The binder covers a largely helical surface of a TPM domain-containing protein from Betaproteobacteria. A tryptophan and a phenylalanine form its hydrophobic centre, with a pair of leucines to one side and threonines and arginines to another.

Target sequence: MAELSKNQRLWKHFTTTRRVVTRALPDESMALVEKSIGMAERGSSGQVRLVVECHWPLLHVAQQSARSRALEWFSHLRVWDTEYNNGVLIYLLFAERDVEILADRGFNGKVSAAQWEAICQLMESNFREGRFDNGLAEGVAAIGDLLRQHFPADMGKNEQPDRPLIV

Starting minibinder, 76 residues: DDAEEFEELFRELRELAEMLGGDGIIIKMRVRLRGEEPTYVNVNWPDDADPDEKRRFIERALREVYDEVEVSVRRA

Predicted structure:
Amino acid sequence: MAELSKNQRLWKHFTTTRRVVTRALPDESMALVEKSIGMAERGSSGQVRLVVECHWPLLHVAQQSARSRALEWFSHLRVWDTEYNNGVLIYLLFAERDVEILADRGFNGKVSAAQWEAICQLMESNFREGRFDNGLAEGVAAIGDLLRQHFPADMGKNEQPDRPLIV
Amino acid sequence: DDAEEFEELFRELRELAEMLGGDGIIIKMRVRLRGEEPTYVNVNWPDDADPDEKRRFIERALREVYDEVEVSVRRA
């Protein structure tokens, strides 16, 4: 597939307003995803955060990558601040349907880059078909499986808010 | 709010058009929220897109927010 031109990318950011995003992910969809995050964290000591960014400032579109932006959100939300360094951020740049997963250092040597990429592909394939809440829920569930596999926990402590953000 | 989001986007679009320069299409937008003054955006944009497709694309997005939307796109 041909990559979007810089012009095409810019206009996708211009037109992907918050309203467009909240129509695609209305309150009931976000509530479903929030519930999925809670379920994914059940039985583990880890945390999952979700950020949906609608678009970037247009002046940044040509000069910033989704991964670098995801790293900023990872730091800002203190996803690194977990007992076992097992926080995971899902970052969706809605304007480009682009997903980045950032997993903290506790996953080093446990989950390969290919495994993370497969989860991104699962989510993005749903997004291409307009199934945003399903794509997010499935991605979150897959991450939950990894958390239970590698970081099982005694019942019952929530360390961070589960609430997804649309920004 | 939604209109504030577009006001920032309009500002950035004007700045980018000035930085990029060149000819392509001329985009004119007039948008208004009921009871407020209209906002006008006029830019020359270095784009070889079909003007009618670009116009419809922009109109669709603006109509989600503004009560009145007029967009014209033509080749420079």
């Amino acid at each position: 597939m041909a990559e979007l031109s810089k012009n095409q990318r810019l206009w996708k950011h211009f037109t992907t307003t918050r309203r467009v995003v909240t129509r695609a992910l209305p309150d009931e969809s976000m509530a479903l995803v929030e519930k999925s995050i809670g379920m994914a964290e059940r039985g583990s000591s880890g945390q999952v955060r979700l950020v949906v960014e609608c678009h970037w400032p247009l002046l940044h579109v040509a000069q910033q990558s989704a991964r670098s932006r995801a790293l900023e959100w990872f730091s800002h939300l203190r996803v690194w601040d977990t007992e076992y360094n097992n926080g995971v951020l899902i970052y969706l740049l809605f304007a480009e349907r682009d997903v980045e997963i950032l997993a903290d250092r506790g996953f080093n040597g446990k989950v390969s880059a290919a495994q993370w990429e497969a989860i991104c592909q699962l989510m993005e394939s749903n997004f291409r078909e307009g199934r945003f809440d399903n794509g997010l829920a499935e991605g979150v569930a897959a991450i939950g499986d990894l958390l239970r596999q590698h970081f099982p926990a005694d019942m019952g402590k929530n360390e961070q808010p589960d609430r997804p953000l649309i920004v | 709010d939604d209109a504030e989001e577009f006001e920032e986007l309009f500002r950035e679009l004007r700045e980018l058009a000035e930085m990029l320069g060149g000819d392509g299409i001329i985009i004119k937008m007039r948008v208004r929220l009921r009871g407020e003054e209209p906002t006008y955006v006029n830019v020359n944009w270095p784009d070889d897109a079909d003007p009618d497709e670009k116009r419809r694309f922009i109109e669709r997005a603006l109509r989600e927010v503004y009560d009145e939307v007029e967009v014209s796109v033509r080749r420079a």

The binder's first helix lies across target F14 and L58, while its strands and second helix gather around target W11. All structures and effects on binding described here are computational judgements of the interface, not measurements. Each variant is made from the best design so far, called the working design, and compared with it. Residues belong to the binder unless marked as the target's.

E12K is predicted to be strongly detrimental to binding. In the first helix, E12 rests against target P57 and L58 and hydrogen-bonds to the latter's backbone. Lysine reverses the charge and cannot accept a hydrogen bond, which may explain why the variant cannot be placed reliably on the target.

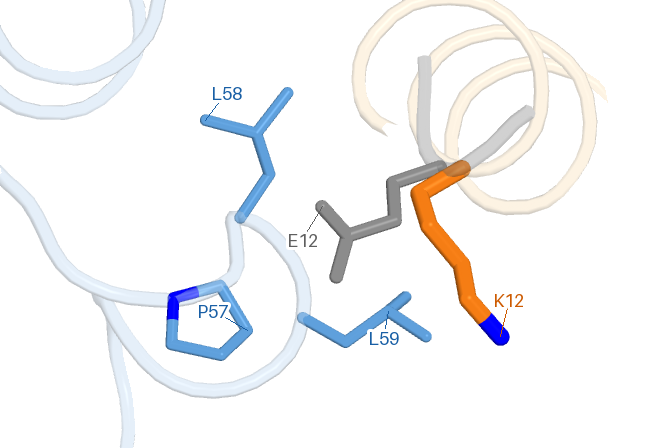
E12K laid onto the earlier design's pose beside target P57, L58 and L59, with the old side chain gray, the new one orange and target residues blue. These views use one predicted model apiece and draw its polar contacts as dashes; a bond that most other predictions lack is treated as absent in the text.

Relative to the working design, F10L is expected to bind far worse. F10, also in the first helix, lies against target F14, and with leucine the binding mode becomes uncertain. Leucine is hydrophobic too, so the ring's reach or flat face probably matters.

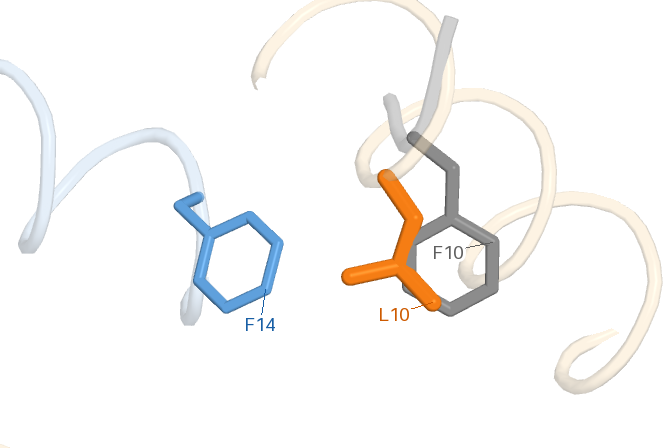
F10L beside target F14.

The sequence containing L9R/M19L is predicted to bind more tightly and becomes the working design. In the first helix, arginine keeps the contacts of L9 with target F14, H55 and L58 and adds hydrogen bonds to the target backbone at H13, F14 and T16. Its long stem can pack while its tip plausibly caps carbonyls at the end of the target helix. Position 19 loses a marginal contact with target L59, M29 now meets target F14, and E5 loses its hydrogen bond to target H55. Arginine offers the readier explanation, but neither substitution is tested alone.

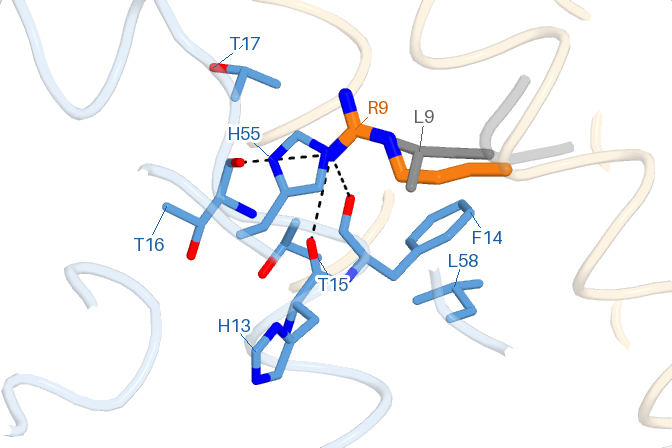
L9R among target H13, F14, T16, H55 and L58.

For binding to the target, F57E is computed to be beneficial, and it is kept. In the second helix, phenylalanine touches target W11 and T15, whereas glutamate touches only the threonine. The contacts do not explain the gain, though a rigid ring may fit awkwardly here.

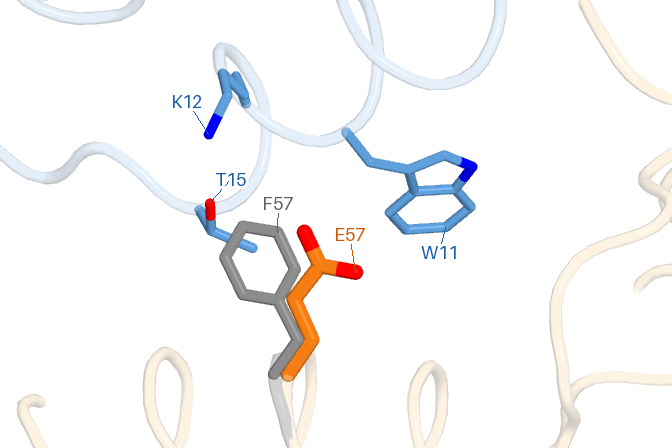
F57E near target W11, K12 and T15.

I27V/M29I/K54L is expected to bind about as well as the working design and is not kept. In the first strand, V27 and I29 largely withdraw from target W11 and F14, respectively. In the second helix, L54 lies against target W11 as lysine does. D47 gains a hydrogen bond to target W11 and I58 reaches target F14, while R9 and E57 lose some packing. Gains and losses may cancel.

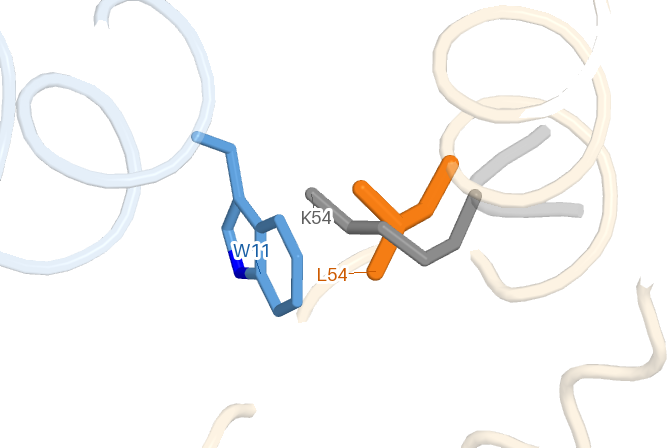
K54L beside target W11.

With D2Y/E57Q, modelled binding is looser. At the start of the first helix, tyrosine lies against target R18 and R19, which aspartate only grazes, and Q57 keeps the contact with target T15. E5 also regains target H55. These added contacts do not account for the decline; removing two negative charges near an arginine-rich surface might.

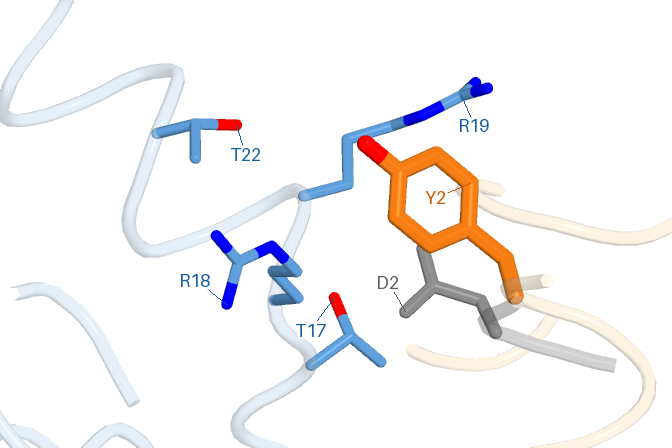
D2Y near target T17, R18, R19 and T22.

D2G/R9E is predicted to be highly detrimental, and no dependable complex emerges. Glutamate cannot donate the hydrogen bond that R9 offers the backbone of target F14, and glycine may loosen the start of the helix. Either could contribute.

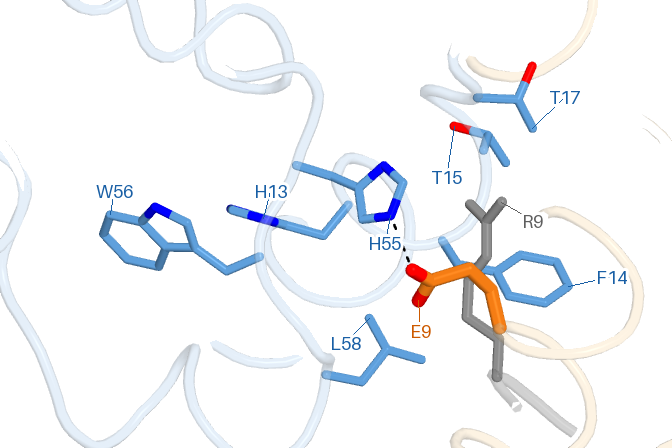
R9E among target H13, F14, H55 and L58.

Relative to the working design, Y40E/W45L/K54L is expected to bind better, and all three substitutions are carried forward. In the second strand, position 40 makes no lasting target contact with either side chain. L45 stays against target W11 but gives up the tryptophan's hydrogen bond to target N7 and its contact with target L10. L54 keeps its position's contact with target W11.

As in the earlier variant containing K54L, D47 bonds to target W11 and I58 reaches target F14. D2 also settles against target R19, while E12 loses a hydrogen bond to the backbone of target L59 and E57 draws back from target T15. The leucines may seat the target's tryptophan better, but the credit cannot be divided.

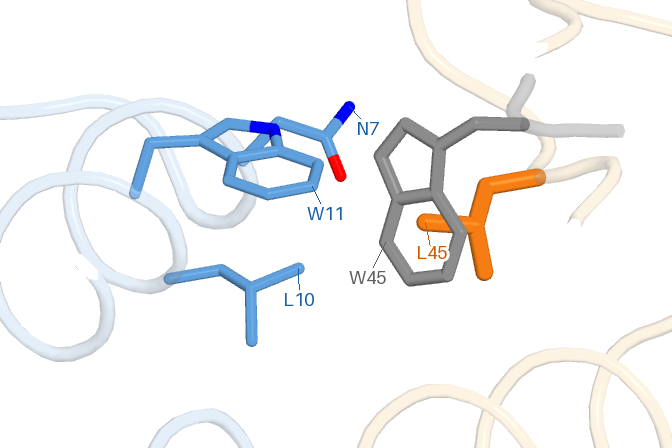
W45L beside target N7, L10 and W11.

The sequence containing R9L/E12Y/M29H is predicted to bind far more loosely, and its placement is uncertain. It removes the R9 and E12 side chains that bond to the target backbone and puts a more polar residue where M29 meets target F14. Any of these changes could be costly.

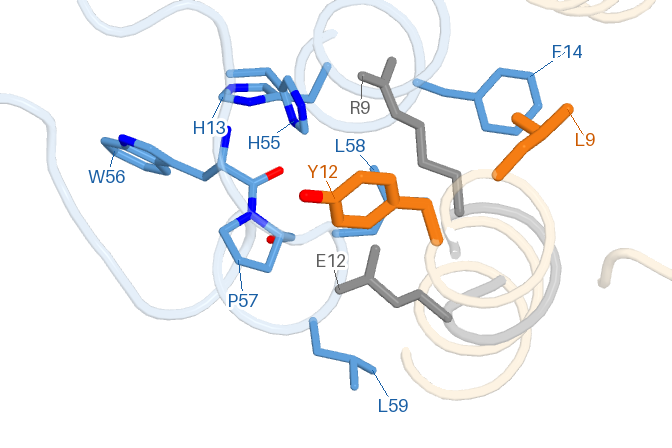
R9L and E12Y laid onto the earlier design's pose near target F14, H55, P57, L58 and L59.

I27V is computed to be roughly neutral, and isoleucine stays. Valine still lies against target W11, suggesting that this strand position can spare a carbon.

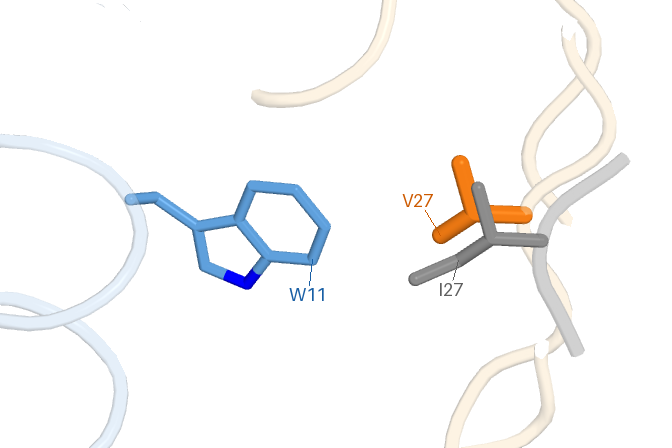
I27V beside target W11.

Compared with the working design, R9L/L54K/E57F is expected to bind far worse. All three positions revert to their starting residues. L9 touches target F14 and H55 but loses target L58 and all the arginine's hydrogen bonds. Positions 54 and 57 keep similar contacts, though I58 leaves target F14 and E12 leaves target L59. The result fits an important role for R9 without isolating it.

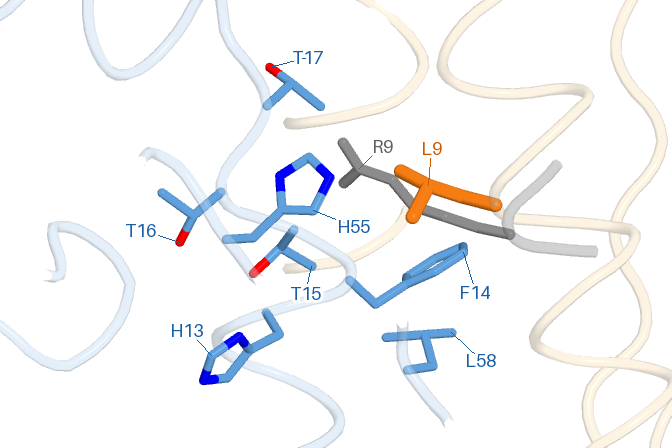
R9L among target H13, F14, T16, H55 and L58.

With E12L/E64V, predicted binding is much looser, and no reliable arrangement is found. These nonpolar side chains can reproduce neither the hydrogen bond from E12 to the backbone of target L58 nor the salt bridge from E64, in the second helix, to target R23.

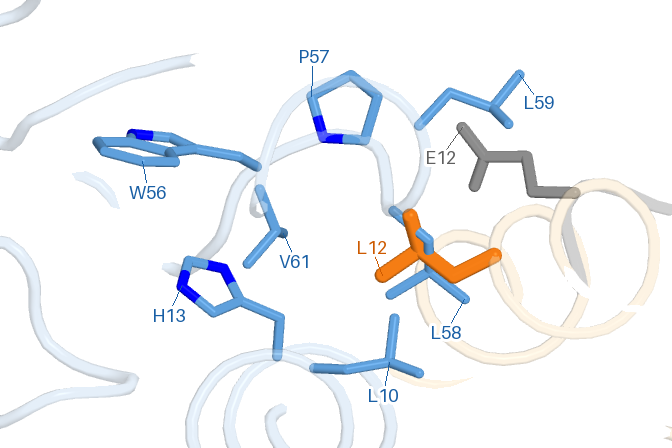
E12L laid onto the earlier design's pose near target P57, L58 and L59.

E12W/P46Y/E64D is computed to be strongly detrimental. In the loop, Y46 retains the backbone hydrogen bond to target N7, and D64 still pairs with target R23. W12 covers target P57 and L58 but loses both the backbone hydrogen bond and the contact with target L59. Together with E12K, this suggests position 12 as a cause, although the other substitutions may contribute.

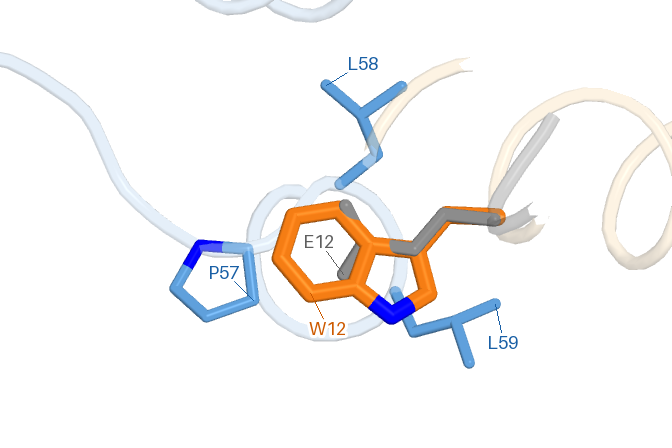
E12W beside target P57, L58 and L59.

Relative to the working design, E15L/L16N/L19K is expected to bind worse. Late in the first helix, L15 still meets target L59, while K19 has no lasting contact. Asparagine only skims target L10 and L59, where L16 sits closely, and D2 loses its packing against target R19. Poorer cover of the target's leucines is a plausible cause.

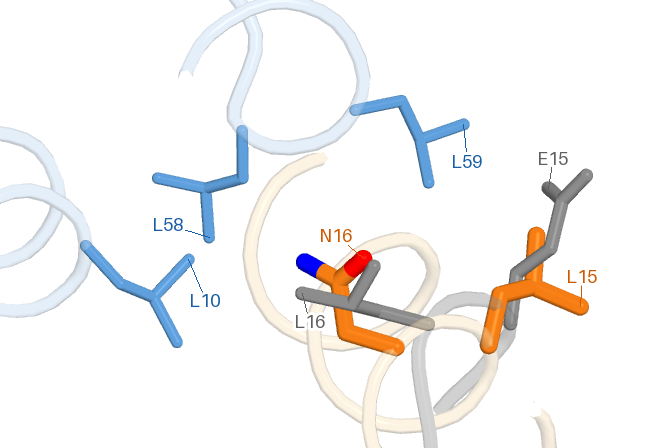
L16N and E15L near target L10, L58 and L59.

The sequence containing E57M is predicted to bind with about unchanged tightness, so glutamate remains. Methionine reaches target W11, K12 and T15, whereas glutamate only brushes the threonine. Elsewhere, E5 gains target T17 and E12 loses target L59. Apparently position 57 neither requires a negative charge nor profits much from this extra packing.

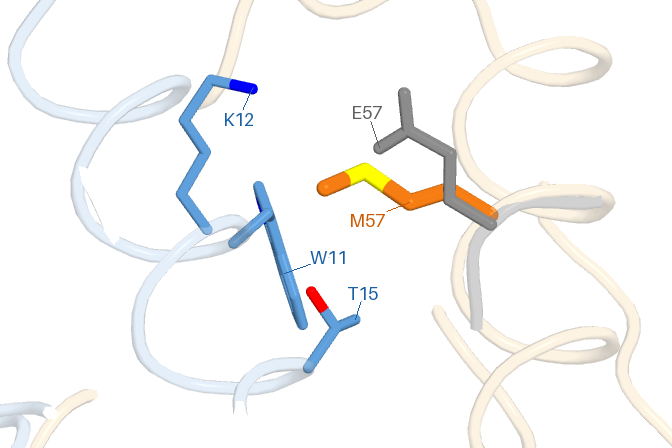
E57M near target W11, K12 and T15.

The best design overall carries L9R/M19L/Y40E/W45L/K54L/F57E. Its interface is modelled with confidence, and it is predicted to bind far better than the starting design.

Final sequence: DDAEEFEERFRELRELAELLGGDGIIIKMRVRLRGEEPTEVNVNLPDDADPDELRREIERALREVYDEVEVSVRRA

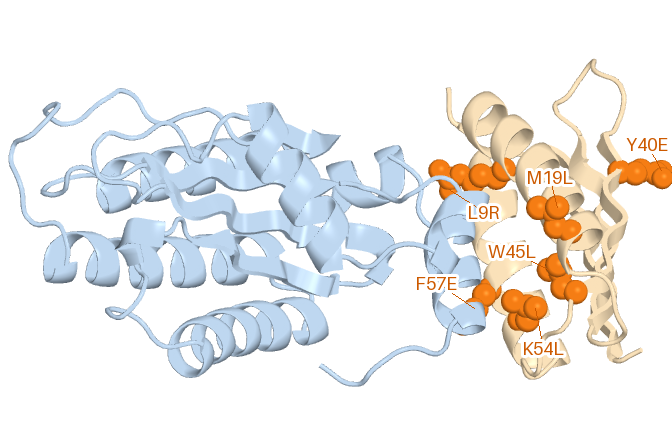
The final complex, with the target pale blue, the binder pale orange and side chains that differ from the start shown as orange spheres.

The predictions favor a binder that encloses the target's exposed rings and hydrogen-bonds to the nearby backbone. F6, F10, M29 and I58 surround target F14; the aliphatic L13, I27, L45, L54 and I58 surround target W11; and L16 covers target L10 and L59. Arginine at position 9 and glutamate at position 12 supply the main backbone anchors, while the acidic D2 and E64 pair with target R19 and R23. Position 27 tolerates valine, and position 57 takes glutamate or methionine.

The clearest things to avoid are lysine at 12, leucine at 10 and phenylalanine at 57. Combined substitutions also argue against hydrophobic or aromatic residues at 12, losing arginine at 9 and placing a small polar residue at 16. Extra contact at the rim does not by itself improve predicted binding.